The target was an acylphosphatase from an unclassified Pseudoclavibacter.

Target sequence: MGRARQVGRARQVGKGCASHPTPTGVFPDFRLGKHNVAMRRVNVIVAGTVQGVGYRFTTAQEAQRLGVSGWVRNLHDGRVEAELEGEEHQVDALLAWMSKGPPYAEVTASRVSERTPKGTEGFRVVR

Starting nanobody, numbered sequentially along the chain: DVQLQASGGGSVQAGGSLRLSCVASQNIFSFFYMGWYRQVPGSQRERVALILSDGPTYAGSVEGRFTISRDNAKNSIYLQMNNLKPEDSAVYYCRALGKGPYWGQGTQVTVSS

Structure prediction before any mutation:
């Protein structure tokens, strides 16, 4: 079940950034702790009238405005998939926006799944 | 217009159990997720457990001891809290995410040594 997965542990917390000198005052040589607190990553799939209405591009605009990293793409079955990473309140704000989408979009179903944060920077529309 | 009502708090000795309940005023499958947060005075609310489309996820400090579950017919989620420790003492809040975040009233859990 979900407990055997390591998804509830932010274990990459300490080890992705050992490529340059250790920063002063912090044991890991990152970027210094703030990004580790309340970081959250989710996968979301939305269904409905979500392709051909500017949904991916407006989602990316909102992600940039909110400071959320990740990506968004169309699926071959007409759904849209995204991964969203950031502070919990930023990710939740983008999810709430995605429930509505741009004009002419209609979201009729969604799925949200937890993922382990990856330290993603920036937000991209994929293909 | 979404209302969440949390209940089931109380006092218990360490090692004991409690079950929290949260009832929503609308069908709970319409939310992206629901969950439980807790707050000790002077601190920010912290996530305890969420129930998402592919199942539950837990804070590390409660994994293996707490279980979140859902009953769609009753528009409710629950938190079964086993093997309680004094550090679990807090006000527990139910939360749902839909068009925005929705919070229930808190319910106090006090675990004595």
């Amino acid at each position: 079940m979900g407990r055997a997965r390591q998804v509830g542990r932010a274990r990459q917390v300490g080890k992705g950034c050992a490529s340059h000198p250790t920063p002063t005052g912090v044991f890991p040589d990152f970027r210094l702790g703030k990004h580790n607190v309340a970081m959250r990553r989710v996968n979301v799939i939305v269904a409905g009238t979500v392709q051909g209405v500017g949904y991916r591009f407006t989602t990316a605009q909102e992600a940039q405005r909110l400071g959320v990293s990740g990506w968004v793409r169309n699926l071959h079955d007409g759904r849209v998939e995204a991964e969203l990473e950031g502070e919990e309140h930023q990710v939740d704000a983008l999810l709430a926006w995605m429930s509505k989408g741009p004009p002419y979009a209609e979201v009729t179903a969604s799925r949200v799944s937890e993922r382990t944060p990856k330290g993603t920077e920036g937000f991209r529309v994929v293909r | 217009d979404v209302q969440l009502q949390a209940s089931g708090g109380g006092s218990v000795q360490a090692g004991g159990s409690l079950r929290l309940s949260c009832v929503a005023s609308q069908n709970i499958f319409s939310f992206f997720y629901m969950g439980w947060y807790r707050q000790v005075p002077g601190s920010q609310r912290e996530r305890v457990a969420l129930i998402l489309s592919d199942g539950p996820t837990y804070a590390g400090s409660v994994e293996g001891r707490f279980t979140i579950s859902r009953d769609n017919a009753k528009n409710s989620i629950y938190l079964q809290m086993n093997n309680l420790k004094p550090e679990d003492s807090a006000v527990y809040y139910c939360r749902a995410l839909g068009k925005g975040p929705y919070w229930g009233q808190g319910t106090q859990v006090t675990v004595s040594s």

All structures and binding outcomes described here were predicted computationally, and none was measured in an assay.

Swapped into the starting design, which was the initial baseline, p.Leu52Asn greatly impaired predicted binding. Leu52 in the binder's CDR2 had rested against Val112 and Ser113 on a target strand, and the candidate could not be placed reliably. A polar amide was probably a poor substitute for leucine next to the nonpolar valine.

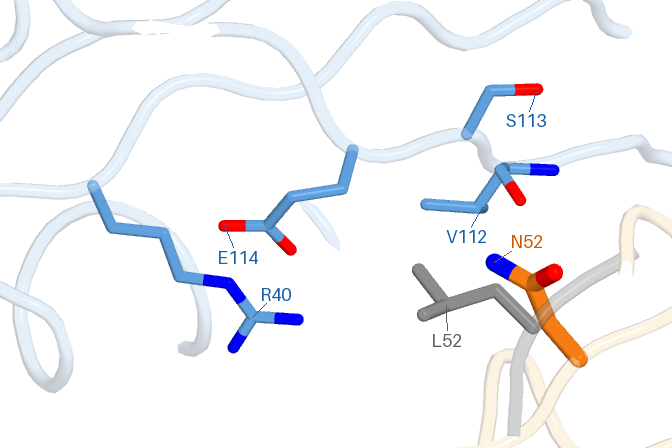
The p.Leu52Asn edit, laid onto the earlier pose near target Val112 and Ser113, with the old side chain gray, the new one orange and target residues blue. In every panel, a dashed line is a polar contact in that particular model; the text counts only contacts that most of the models share.

With p.Leu97Pro, the binder was predicted to bind far less readily. Leu97 in CDR3 had lain against Asp92 and Leu95 on a target helix, and no dependable binding mode remained. Proline restricts the backbone and lacks an amide hydrogen, so it may have distorted the loop.

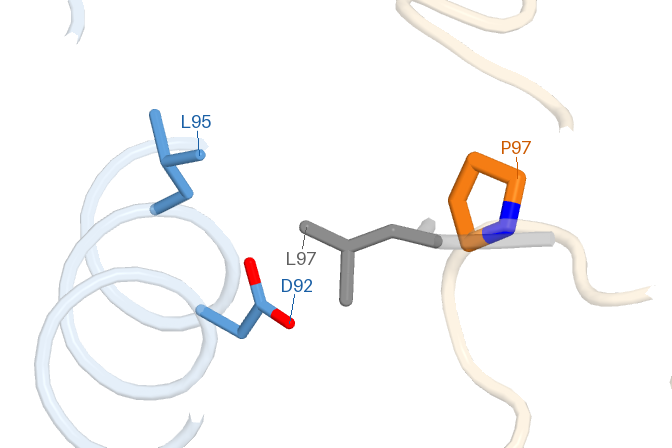
The p.Leu97Pro edit, laid onto the earlier pose near target Asp92 and Leu95.

Under p.Asp54Thr, computed affinity fell sharply. Asp54 in CDR2 had contacted and hydrogen-bonded to target Ser113, whereas the candidate's placement was uncertain. Threonine can also form hydrogen bonds, but its branched, neutral side chain may not have reproduced the geometry of aspartate.

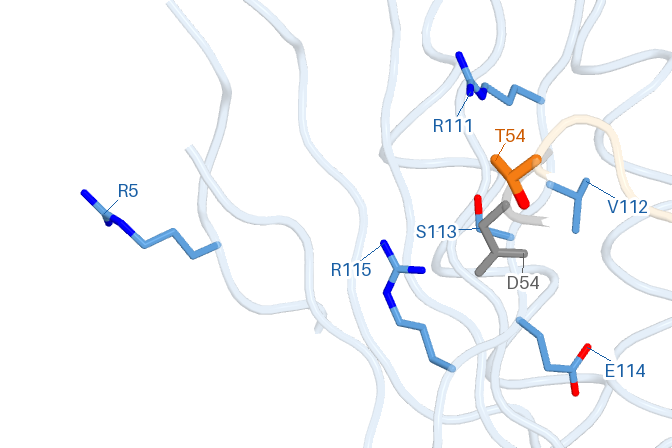
The p.Asp54Thr edit beside the target stretch from Arg111 to Arg115.

Introducing p.Pro56Trp severely weakened predicted binding. Neither residue at this CDR2 position made a persistent contact with the target, although the binder shifted. The contacts did not explain the loss; removing a rigid proline may have changed the shape of the loop.

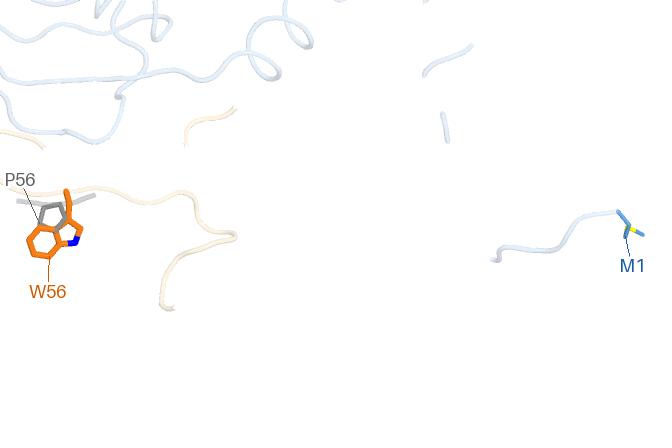
The p.Pro56Trp edit, shown with target Met1.

The candidate carrying p.Thr57Arg was predicted to bind more readily. Thr57 in CDR2 had only grazed target Glu114, while arginine lay against both Glu114 and target Phe27 in a shifted pose. Its longer reach and positive charge plausibly suited these acidic and aromatic neighbours, although no salt bridge was evident. This candidate became the baseline.

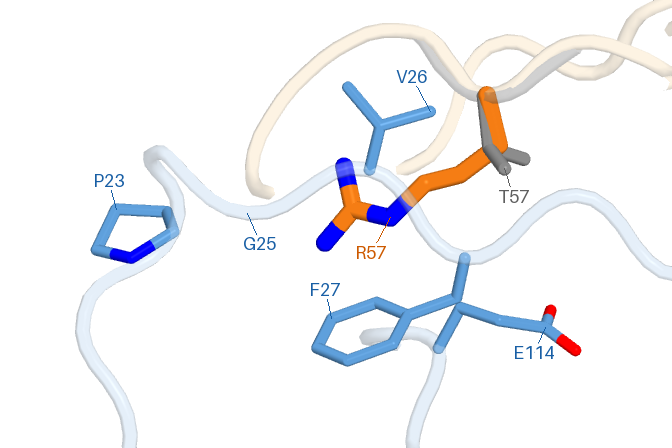
The p.Thr57Arg edit near target Phe27 and Glu114, with the old binder laid onto the new pose.

Under p.Phe32Met, p.Arg57Thr and p.Gly98Tyr together, modelled affinity went up. Met32 in CDR1 covered the same target residues as phenylalanine had: Leu95, Ser99, Ser110 and Val112. The restored Thr57 gave up target Phe27 and only skimmed target Arg40 and Glu114. In CDR3, Gly98 had brushed target Ala96 and Ser99, and Tyr98 brushed Ser99 alone.

The pose shifted again. Binder Tyr37 gained a hydrogen bond to target Asp92, binder Leu97 reached target Ala96, and the backbones of binder Lys99 and target Ser99 became hydrogen-bonded. Binder Tyr33 lost its hydrogen bond to target Arg40 and its packing against Arg40 and Asp92. A better fit along the helix may have outweighed these losses, but no single edit could be credited. All three were carried into the new baseline.

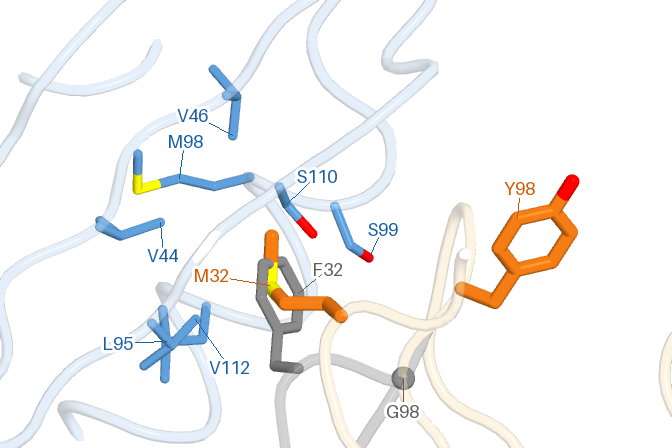
The p.Phe32Met and p.Gly98Tyr edits near target Leu95, Ser99, Ser110 and Val112.

Placed in that baseline, p.Ser53Gln impaired predicted binding. Ser53 in CDR2 had hydrogen-bonded to the backbone of target Val112 through both its side chain and its own backbone. Glutamine kept the contact with target Arg111 but lost this bonding as the binder moved. It was probably too long to let the two backbones sit together.

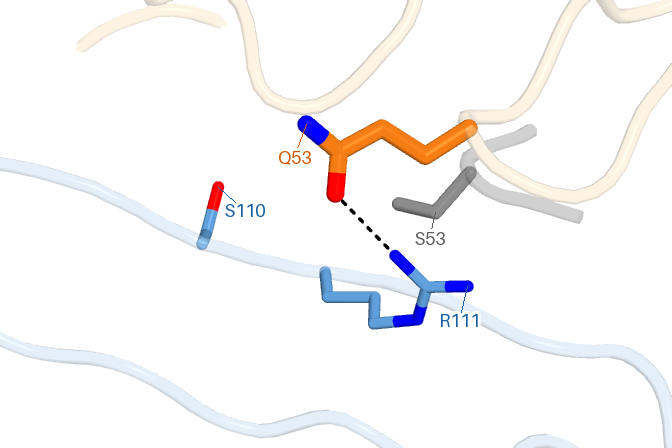
The p.Ser53Gln edit near target Ser110 and Arg111, with the old binder laid onto the new pose.

With p.Leu97Val, the binder was expected to bind more readily. Leucine had contacted target Leu95 and Ala96, while valine touched only Ala96. Binder Tyr33 now lay against target Leu95, and binder Arg95 against target Asp92. Binder Lys99 exchanged its backbone-to-backbone bond with target Ser99 for a different hydrogen bond to that residue. The smaller side chain may have let its neighbours settle onto the helix without the backbone restriction of proline. This candidate became the baseline.

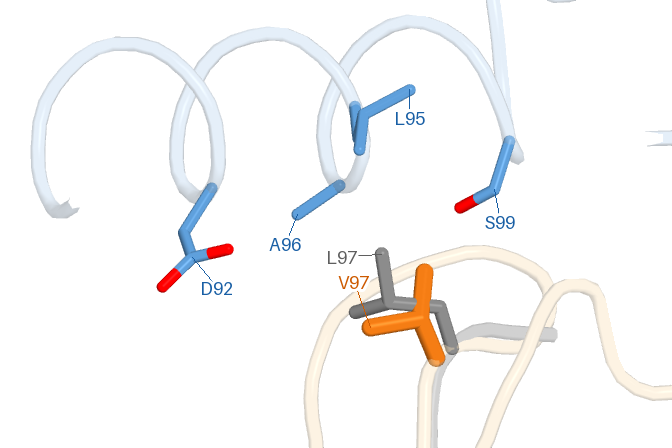
The p.Leu97Val edit near target Asp92, Leu95, Ala96 and Ser99.

Under p.Leu52Asp, computed affinity dropped steeply. Binder Leu52 by now spanned target Val112, Ser113 and Glu114, and the candidate had no reliable placement. As with asparagine, the loss of nonpolar surface was the likely cause, perhaps compounded by a negative charge close to Glu114.

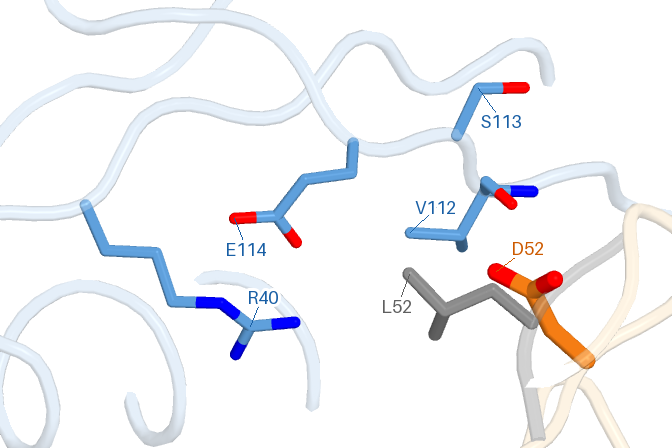
The p.Leu52Asp edit, laid onto the earlier pose near target Val112, Ser113 and Glu114.

Swapping in p.Tyr98Phe left predicted binding essentially unchanged. Both rings made only marginal contact with target Ser99, which suggested that the tyrosine hydroxyl contributed little. The baseline kept Tyr98.

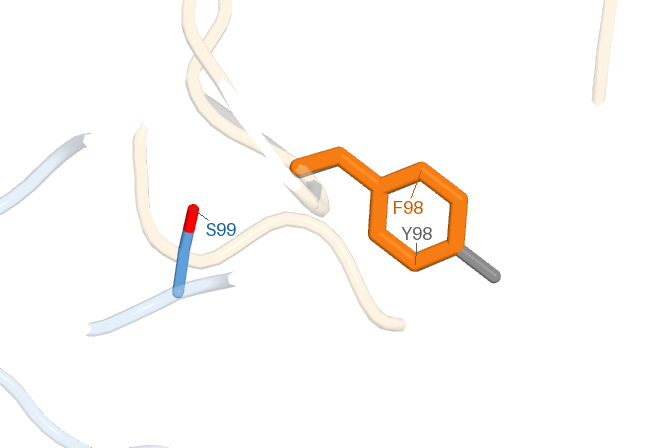
The p.Tyr98Phe edit beside target Ser99.

The candidate with p.Val97Phe was predicted to bind far less readily. Valine had touched only target Ala96, whereas phenylalanine extended to Asp92 and Leu95 as well, and the pose shifted. Binder Tyr33 lost target Leu95, and binder Arg47 lost its packing against target Glu88. Binder Tyr37 moved its hydrogen bond from target Asp92 to Glu88, and binder Lys99 gained packing against target Ser99.

The ring apparently made its extra contacts at the expense of its neighbours. This fitted the earlier preference for valine over leucine and pointed to limited room against the helix.

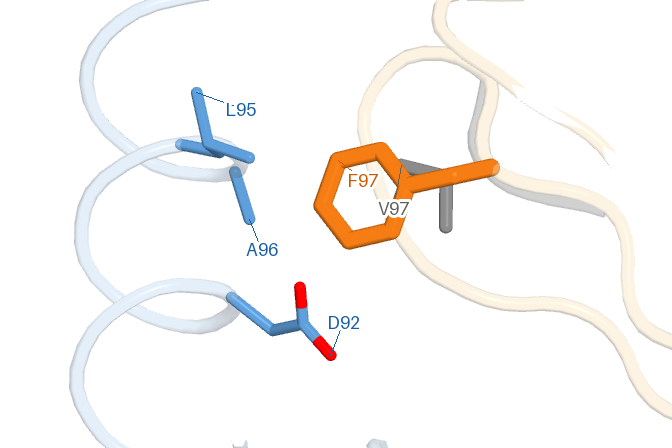
The p.Val97Phe edit near target Asp92, Leu95 and Ala96, with the old binder laid onto the new pose.

Under p.Asp54Gln, modelled affinity went down. Glutamine contacted target Ser113 as aspartate had, but other interactions disappeared: binder Leu52 with target Glu114, the packing of binder Arg95 against target Asp92, and the hydrogen bond from binder Lys99 to the backbone of target Val107. Together with the threonine result, this suggested that the shape or charge of aspartate helped seat the binder, though the local contact did not show how.

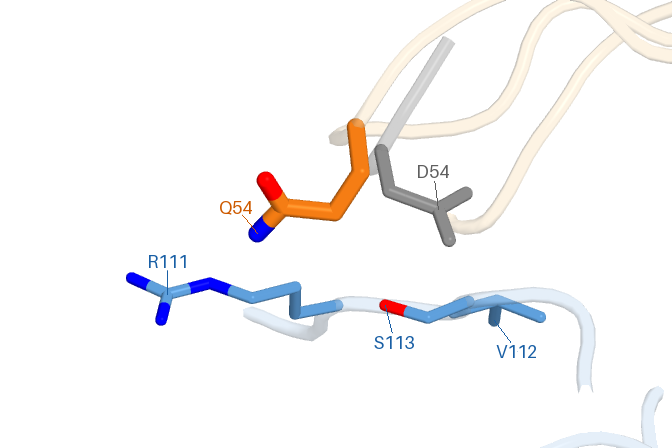
The p.Asp54Gln edit near target Arg111, Val112 and Ser113, with the old binder laid onto the new pose.

Introduced into the baseline, p.Leu50Ser greatly impaired predicted binding. Leu50 in CDR2 had made only glancing contact with target Arg40, yet the candidate yielded no trustworthy complex. That contact hardly explained the loss, and leucine may instead have supported neighbouring binder side chains.

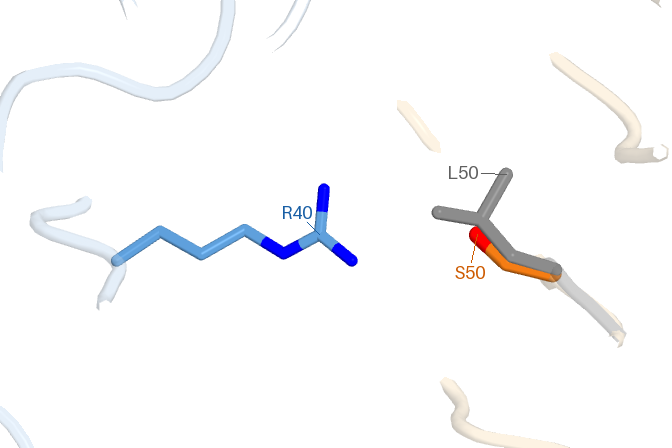
The p.Leu50Ser edit, laid onto the earlier pose beside target Arg40.

With p.Leu50Ala, p.Leu52Phe and p.Gly100Pro combined, the binder was expected to bind much less readily. No dependable pose was found. In the baseline, Leu50 had skimmed target Arg40, Leu52 had covered target Val112 to Glu114, and the backbone of Gly100 in CDR3 had hydrogen-bonded to target Ser99. Lost bulk at 50, an oversized ring at 52 or a constrained backbone at 100 could each have been responsible.

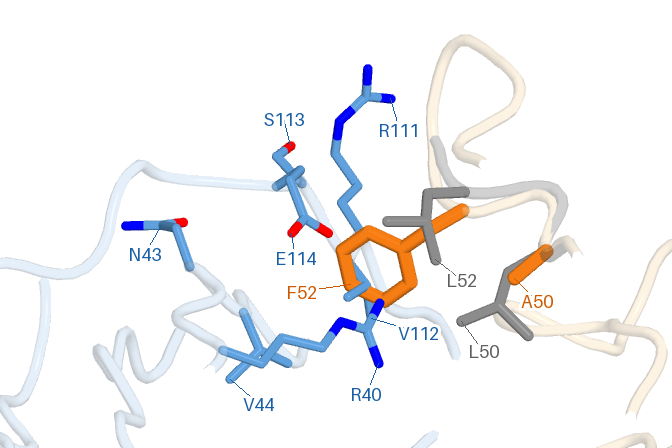
The p.Leu52Phe and p.Leu50Ala edits, laid onto the earlier pose near target Arg40 and Val112 to Glu114.

Under p.Arg95Thr, computed affinity declined sharply. Arg95 in CDR3 had lain against target Asp92 and formed a salt bridge with it, and the candidate could not be positioned with confidence. Short, uncharged threonine presumably could neither reach the carboxylate nor balance its charge.

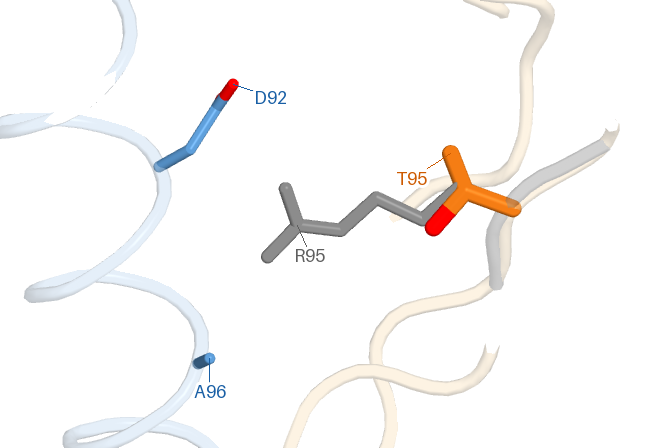
The p.Arg95Thr edit, laid onto the earlier pose near target Asp92 and Ala96.

Together, p.Met32Phe, p.Tyr33Val and p.Gly100Asp severely weakened predicted binding. The binding mode became uncertain. Binder Met32 had filled the target patch around Leu95 and Val112, Tyr33 in CDR1 had hydrogen-bonded to target Asp92 and contacted Leu95, and binder Gly100 had bonded to target Ser99. Phenylalanine had occupied that patch in earlier designs, so losing the tyrosine or the flexible glycine seemed the likelier cause, but the edits were not separated.

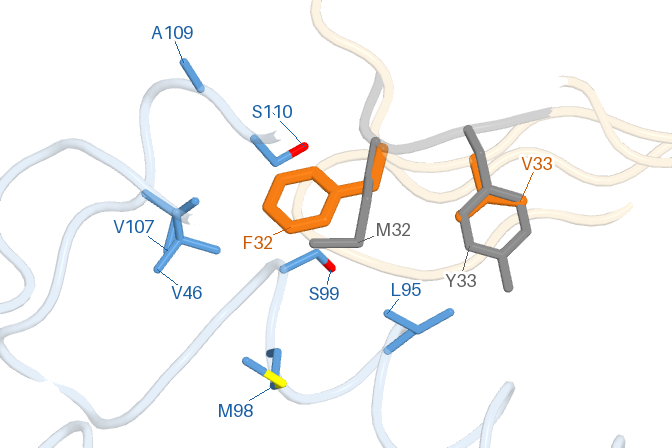
The p.Met32Phe and p.Tyr33Val edits near target Val46, Leu95, Met98 and Ser99.

The candidate carrying p.Thr57Gly, p.Arg95Tyr and p.Pro101Gly was predicted to bind far less readily. It had no credible pose. Binder Thr57 had only brushed target Glu114, binder Arg95 had paired with target Asp92, and Pro101 in CDR3 had rested on target Ala96. Loss of the salt bridge would fit the threonine result at position 95, although the new glycines could also have loosened the loops.

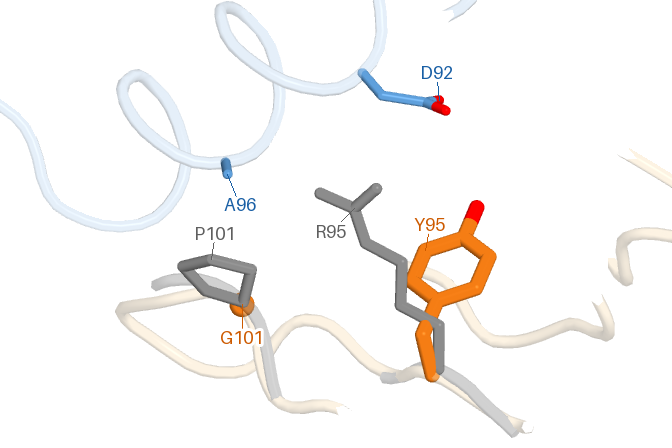
The p.Arg95Tyr and p.Pro101Gly edits, laid onto the earlier pose near target Asp92 and Ala96.

The best design overall was the baseline established by p.Leu97Val. It differed from the start by p.Phe32Met, p.Leu97Val and p.Gly98Tyr, had a confidently modelled interface, and was predicted to bind far better.

Final sequence: DVQLQASGGGSVQAGGSLRLSCVASQNIFSFMYMGWYRQVPGSQRERVALILSDGPTYAGSVEGRFTISRDNAKNSIYLQMNNLKPEDSAVYYCRAVYKGPYWGQGTQVTVSS

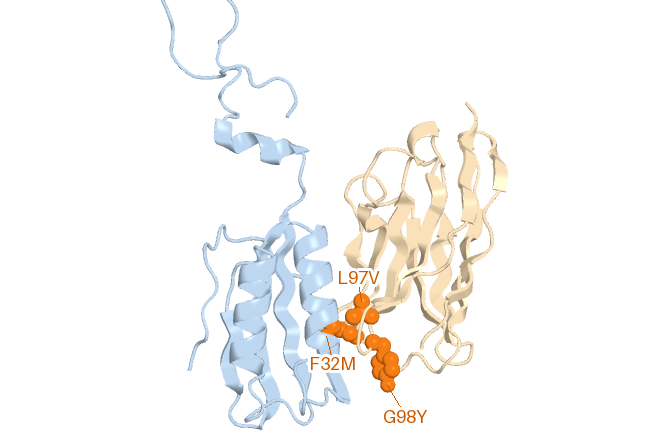
The whole final complex, with the target pale blue, the binder pale orange and the side chains that differ from the start as orange spheres.

The predictions favored a binder that engaged both the target helix bearing Asp92 and the strand from Ser110 to Glu114. At the helix, they favored a long, positive side chain at binder position 95 to pair with target Asp92, which also took hydrogen bonds from binder Tyr33 and Tyr37. Compact, nonpolar Val97 sat with Pro101 against target Ala96. Binder Lys99 and Gly100 bonded to target Ser99 through their backbones, and framework Arg47 formed a salt bridge with target Glu88. A hydrophobic residue at binder position 32, finally methionine, spanned helix and strand.

Along the strand, the predictions favored leucine at binder position 52, a small serine at 53 to bond with the backbone of target Val112, and aspartate at 54. Binder Leu50 and Pro56 were worth keeping despite little or no target contact, while position 98 accepted tyrosine or phenylalanine. The changes to avoid were polar side chains at 50 or 52, a long one at 53, threonine or glutamine at 54, tryptophan at 56, loss of arginine at 95, and proline or a bulky ring at 97.